The target is the bacillithiol system protein YtxJ from Cytophagales.

Target sequence: MSYPLNWKSLDTIEEFDRLVETSRDKPALIFKHRPSSPESTHALQTLEADWSISPENLDLYMVDVMKDKDVAEAVTDMAGVINEYPQVLLFADGVTMYDESREMISVKKIKLALKIINRTFKWMETRV

Starting minibinder: MKSFEEALAEALEALQRPDLPPRERLRAFVAALYRALAGQPEVDPSEIDDALRRIEEEFERRR

Predicted structure:
């Protein structure tokens, strides 16, 4: 049984700035979505059908790339990646740690990235 | 084809990039470690911990 998904809309630059700061305590995923795109809608449906990440481990955000172009551009500008849709970006510790686009997006890849991020941060803490 | 050892060496080099700020080095390290592990059907947390331990040992050897 999959977890229920609670996407939060990321509508303003101020909300994105807050997301980046909050990512210092808990990782956040941004899904950049174009609702009029069948490819983008299919990717989102597949992601939701396969989803198996507890909401305690990851905050979920969605950007409508046509409605909120300024937010979508700010996200990819900070990440230093090509602006695409559909696209996911995983933020932790105030930076983008993982990104993936189009048909390559999958829950399995997101889970691996999250495991690596969490284990790496734990490893770094025990070394001080 | 790239061996697991070669992928770990890339991750180690990412941490040692003097031209990058610390958080950008960490981002590059995570990306390299992801590439090393992404080909496996399921990656257990212990496999990630083992990779990190191997990298730490190489750090000490290179002192």
């Amino acid at each position: 049984m999959s977890y229920p998904l609670n996407w939060k809309s990321l509508d303003t630059i101020e909300e994105f700035d807050r997301l980046v700061e909050t990512s210092r305590d808990k990782p956040a995923l941004i899904f950049k979505h174009r609702p009029s795109s069948p490819e983008s809608t299919h990717a989102l449906q597949t992601l939701e059908a396969d989803w198996s990440i507890s909401p305690e481990n990851l905050d979920l955000y969605m950007v409508d790339v046509m409605k909120d172009k300024d937010v979508a551009e700010a996200v990819t500008d900070m990440a230093g990646v090509i602006n695409e849709y559909p696209q996911v970006l995983l933020f932790a510790d105030g930076v983008t740690m993982y990104d993936e686009s189009r048909e390559m997006i999958s829950v399995k890849k997101i889970k691996l990235a999250l495991k690596i991020i969490n284990r790496t941060f734990k490893w770094m803490e025990t070394r001080v | 084809m790239k061996s697991f050892e070669e992928a770990l060496a890339e991750a180690l080099e990412a941490l040692q990039r003097p031209d990058l700020p610390p958080r950008e080095r960490l981002r590059a390290f995570v990306a390299a470690l992801y590439r090393a592990l992404a080909g496996q059907p399921e990656v257990d947390p212990s496999e990630i911990d083992d990779a990190l331990r191997r990298i730490e040992e190489e750090f000490e050897r290179r002192r």

Every structure and binding outcome here was predicted by computation, and none was measured.

The first trial made the edit E47T in the binder's third helix, where the glutamate had no lasting contact with the target. The result was a predicted gain, and T47 entered the running best. The threonine made no lasting contact either, and binder P41 lost its backbone hydrogen bond to target K108, so the contacts do not explain the gain.

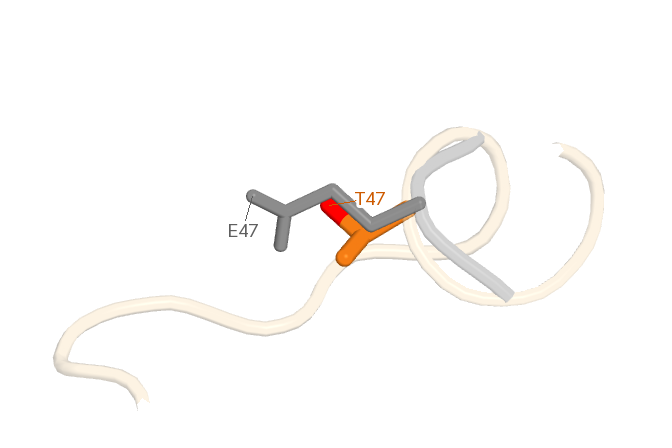
E47T, with the old side chain in gray and the new in orange; target residues, blue in close-ups, are too distant to appear here. The close-ups each come from a single predicted structure, whose polar contacts are dashed; some don't hold up in repeat predictions, and the text doesn't count them.

Next came L37F in the second helix, at a leucine that rested against target I116. Computed binding went up, and the edit was kept. F37 reached both L112 and I116 on the target, and binder P45 settled against target R119, although binder L15 and R27 lost some packing. The larger ring probably covered more of this nonpolar stretch of target helix.

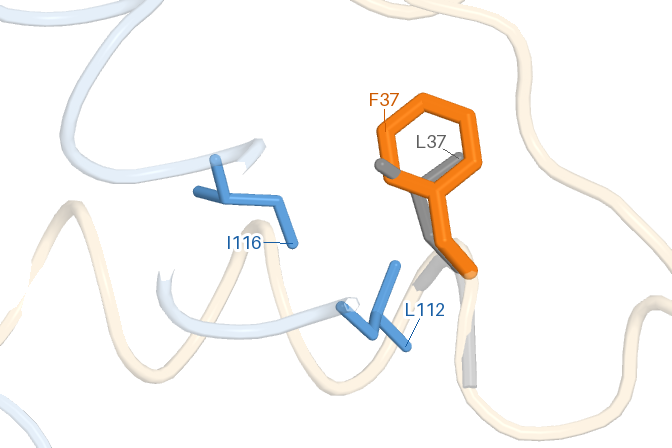
L37F beside target L112 and I116.

The third trial paired F37Y with D49N, changing that ring along with an aspartate that formed a salt bridge to target R119. The calculation strongly disfavored the pair. Y37 held only target L112, and N49 merely grazed target K115 and R119. Hydrogen bonds from binder R27 and V43 to target A79 and K115 also disappeared. A hydroxyl on a nonpolar patch and a missing charge pair are both plausible costs, but their shares cannot be separated.

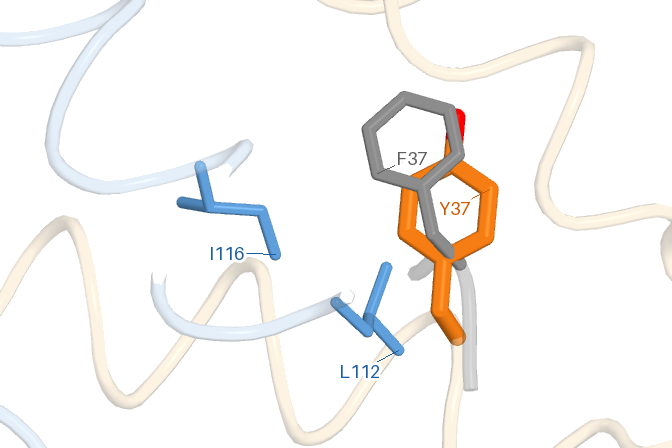
F37Y beside target L112 and I116.

L15F and I48Y were tried together. Binder L15, in the first helix, only brushed target W123, while I48, in the third, lay against target K115, I116 and R119. A large predicted loss followed. F15 reached target W123 and M124, but Y48 had no stable contact, and binder L26 and P45 lost target M124 and R119, respectively. Tyrosine may have been too bulky for the isoleucine's place, though it was not tested alone.

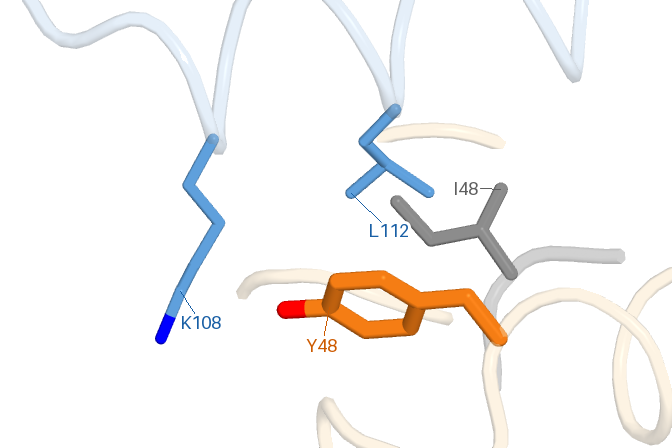
I48Y near target K108 and L112, with the old binder laid onto the new pose.

The fifth trial combined Y34I and L52F. Y34, in the binder's second helix, spanned target Y98, L112, A113 and I116, and L52, in the third, met target R119 and W123. Computed binding fell steeply. I34 gave up target L112 while adding M97 and I117, F52 traded target W123 for T120, and binder L26 left target M97. Either change of shape may have shifted how the helices sat, a reminder that new contacts need not mean a better fit.

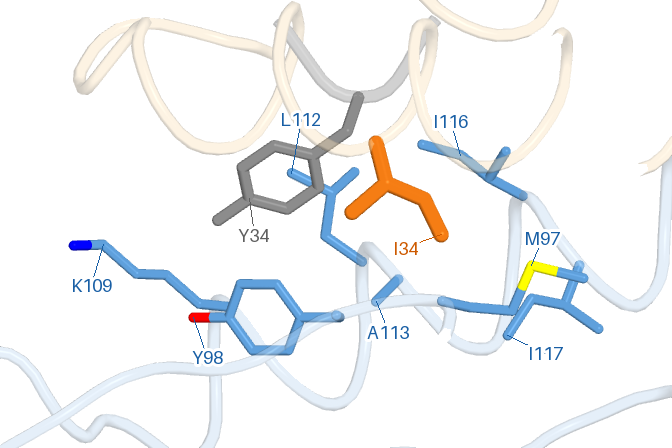
Y34I among target M97, Y98, L112, A113, I116 and I117.

R27L replaced a second-helix arginine that hydrogen-bonded to the backbone of target A79 and T96 and lay along V95 and T96. It was heavily disfavored, and the calculation could not place the binder reliably. A leucine side chain cannot donate hydrogen bonds, so the edit probably removed a polar anchor.

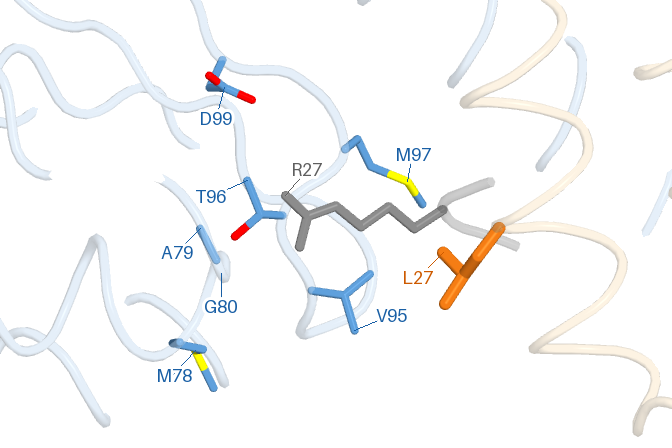
R27L with target A79, V95, T96 and their neighbors.

Y34G removed the binder side chain that bridged target strand residue Y98 and helix residues L112, A113 and I116. The predicted loss was large. No dependable bound arrangement emerged from which to read contacts. Glycine would be expected to leave a gap in the interface, and its flexibility may also have weakened the binder's helix.

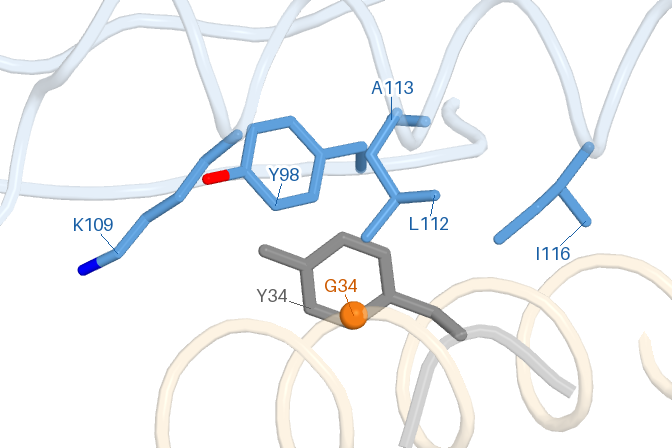
Y34G with target Y98, K109, L112, A113 and I116.

The eighth trial, F37I, exchanged the ring lying on target L112 and I116 for a branched aliphatic side chain. Computed binding went down. I37 touched the same two residues, and binder L15 and I55 picked up target W123. However, binder V43 lost its hold on target L112 and K115, and binder L26 lost target M124. Since phenylalanine also outdid leucine here, its broad, flat shape seems to matter beyond simple hydrophobicity.

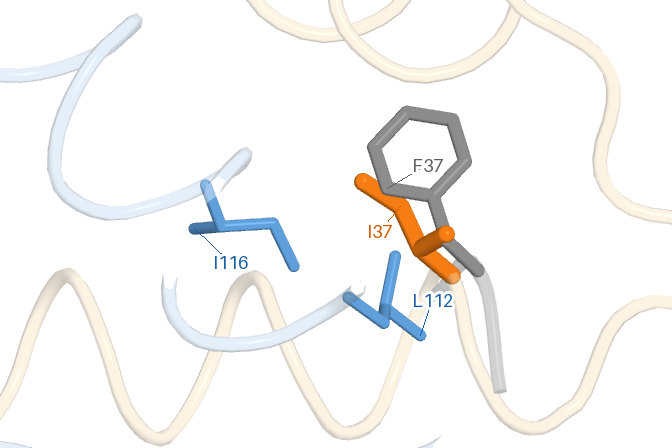
F37I beside target L112 and I116.

F29L altered another second-helix ring, which leaned on target T120 and W123. Predicted binding was essentially unchanged, and the running best kept F29. L29 retained both partners, while binder V30 gained target T120 and binder P41 took over from V43 against target L112. A smaller nonpolar side chain was apparently enough at this position.

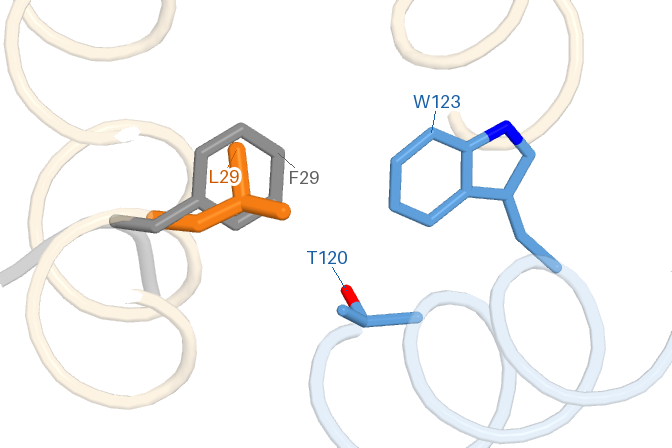
F29L beside target T120 and W123.

The tenth trial joined R27V with E60R. Binder R27 bonded to the backbone of target A79 and T96, whereas E60, late in the third helix, only skimmed target R127. The calculation came down hard against the pair. V27 touched just target V95, with neither hydrogen bond, and R60 brushed target T126. Binder Y34 also lost target I116, and binder V43 lost target L112 and K115. The missing bonds at position 27 are a likely cause, as with leucine, though the charge reversal may have contributed.

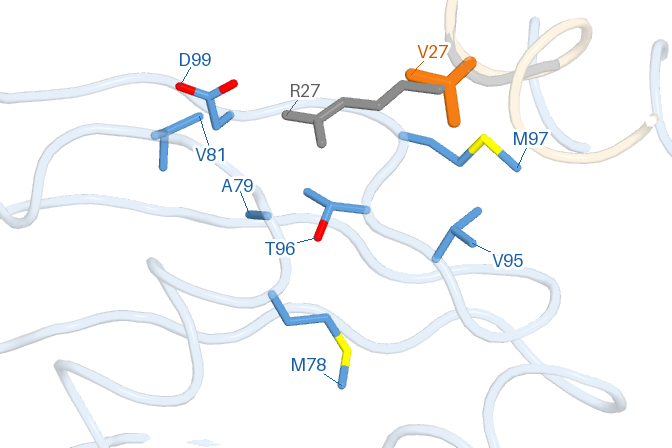
R27V with target A79, V95, T96 and their neighbors.

L15F then returned alongside Q16R. Of these first-helix residues, L15 made glancing contact with target W123 and Q16 had no regular partner. The outcome was a predicted loss. F15 sat more fully on W123, R16 found no partner, and binder L26 lost target M124. That contact vanished in both variants carrying F15, which suggests, without proving, that the ring disturbed nearby packing.

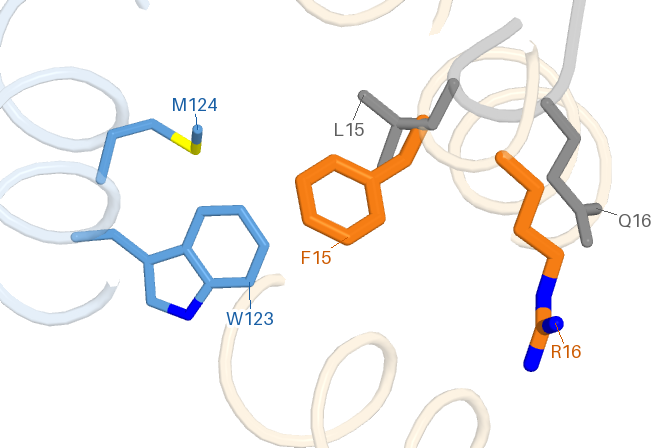
L15F and Q16R near target W123 and M124.

L33Y changed a second-helix leucine seated against target I116. Computed binding dropped sharply, and the binder's position on the target became uncertain. The site probably lacks room for a long aromatic side chain, or a partner for its hydroxyl.

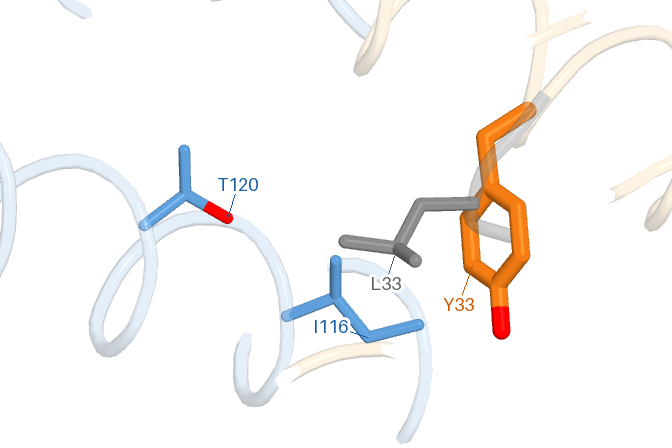
L33Y beside target I116 and T120.

I48E put a negative charge where the binder's isoleucine had nestled against target K115, I116 and R119. This brought a large predicted loss. E48 and binder D49 both formed salt bridges to target K115, but the isoleucine's packing was gone, as were the contacts of binder V43 and P45. Lysine and arginine have long nonpolar stems, and covering those stems and target I116 was probably worth more than pairing with a charged tip.

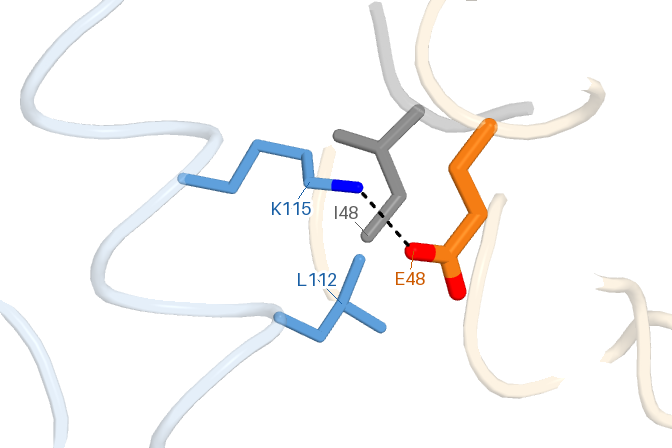
I48E near target L112 and K115, with the old binder laid onto the new pose.

The fourteenth trial made L26V and F37Y, toward opposite ends of the second helix. L26 had fitted against target M97, F121 and M124, and F37 against target L112 and I116. The combination was strongly disfavored by the calculation, which gave no trustworthy placement. Valine may have been too short for its site, but tyrosine at position 37 had already appeared in a large predicted loss, so neither edit can be singled out.

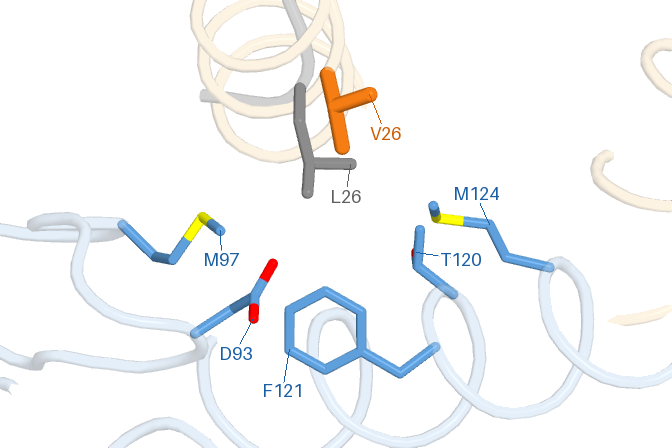
L26V near target M97, F121 and M124, with the variant laid onto the earlier design's pose.

R27K substituted lysine for the arginine bonded to the backbone of target A79 and T96. Computed binding held about level, and R27 stayed in the running best. K27 kept the hydrogen bond to A79 and still lay along target V95 and T96, though the bond to T96 was lost. Set beside leucine and valine, this suggests that the site needs a long, positively charged hydrogen-bond donor more than it needs arginine itself.

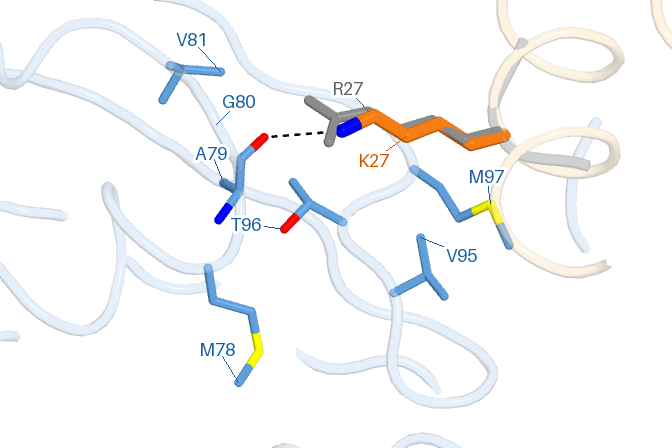
R27K with target A79, V95, T96 and their neighbors.

V43Y enlarged a binder loop residue that touched target L112 and made a backbone hydrogen bond to target K115. The calculation disfavored it. Y43 still met L112, but the bond to K115 was lost, while binder R23 gained one to the backbone of target D93. The bulkier side chain may have pushed the loop out of position.

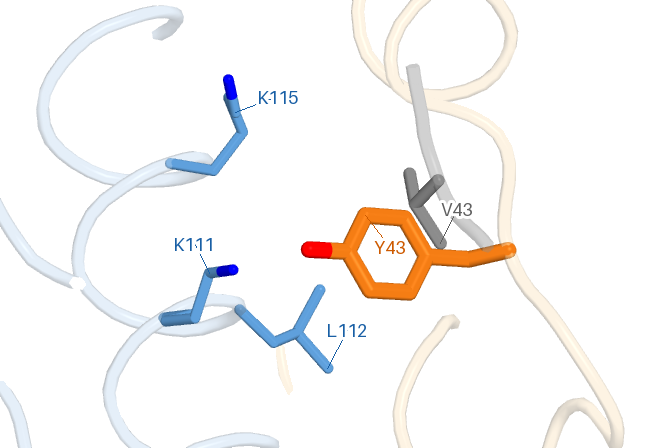
V43Y beside target K111, L112 and K115.

A7G and P21S changed the binder's first helix and the loop after it, at residues with no persistent target contact. The pair gave a predicted gain, and both edits joined the running best. Neither G7 nor S21 engaged the target, so the contacts offer no explanation, and neither edit can be credited alone.

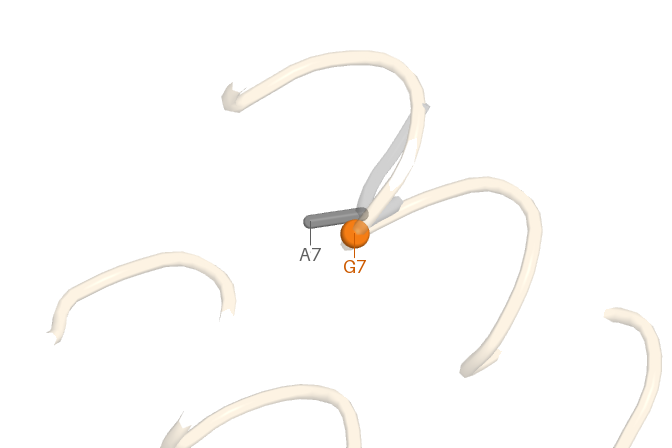
A7G, with no target residue near enough to be drawn.

Q40K replaced a binder loop glutamine that lightly touched target K108. The prediction scarcely moved, and the edit was not carried forward. K40 had no stable target contact, so this position probably contributes little to the interface.

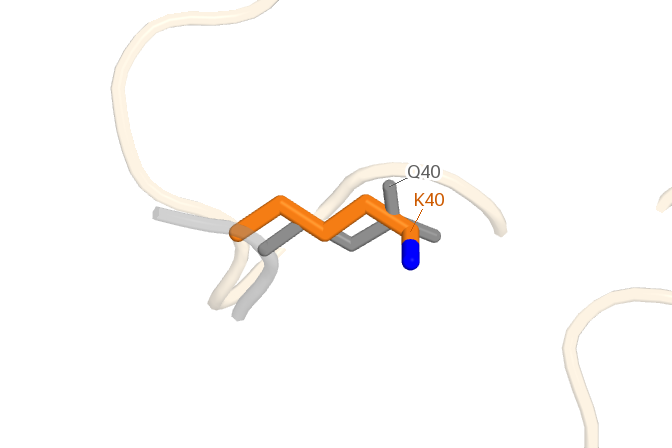
Q40K, with no target residue near enough to be drawn.

The best design overall carried A7G, P21S, L37F and E47T. It showed a large predicted gain over the start, and its interface was modelled with confidence.

Final minibinder: MKSFEEGLAEALEALQRPDLSPRERLRAFVAALYRAFAGQPEVDPSTIDDALRRIEEEFERRR

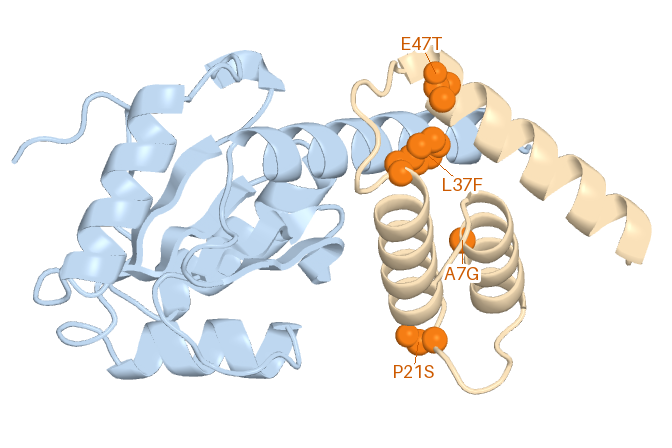
The whole final complex, with the target in pale blue, the binder in pale orange and the side chains that differ from the start as orange spheres.

Against this target, the predictions favor a binder whose second helix presents a closely fitted, mostly nonpolar face. That means L26 on target M97 and F121, leucine at 33 on target I116, tyrosine at 34 between target Y98 and the neighboring helix, and phenylalanine at 37 across target L112 and I116. Position 29 accepts phenylalanine or leucine, and position 27 calls for arginine or lysine to bond with the target backbone. In the binder's loop, a compact V43 preserves the bond to target K115. In its third helix, the favored arrangement has nonpolar I48 and L52 along the target helix, with D49 paired to target R119, although positions 26, 49 and 52 were changed only alongside other edits.

The predictions argue against aliphatic replacements at binder position 27, shrinking 34, putting a negative charge at 48, and placing tyrosine at 33 or 43, and less certainly at 37 or 48. They generally favor preserving this packing and its backbone hydrogen bonds over trading them for new contacts or salt bridges.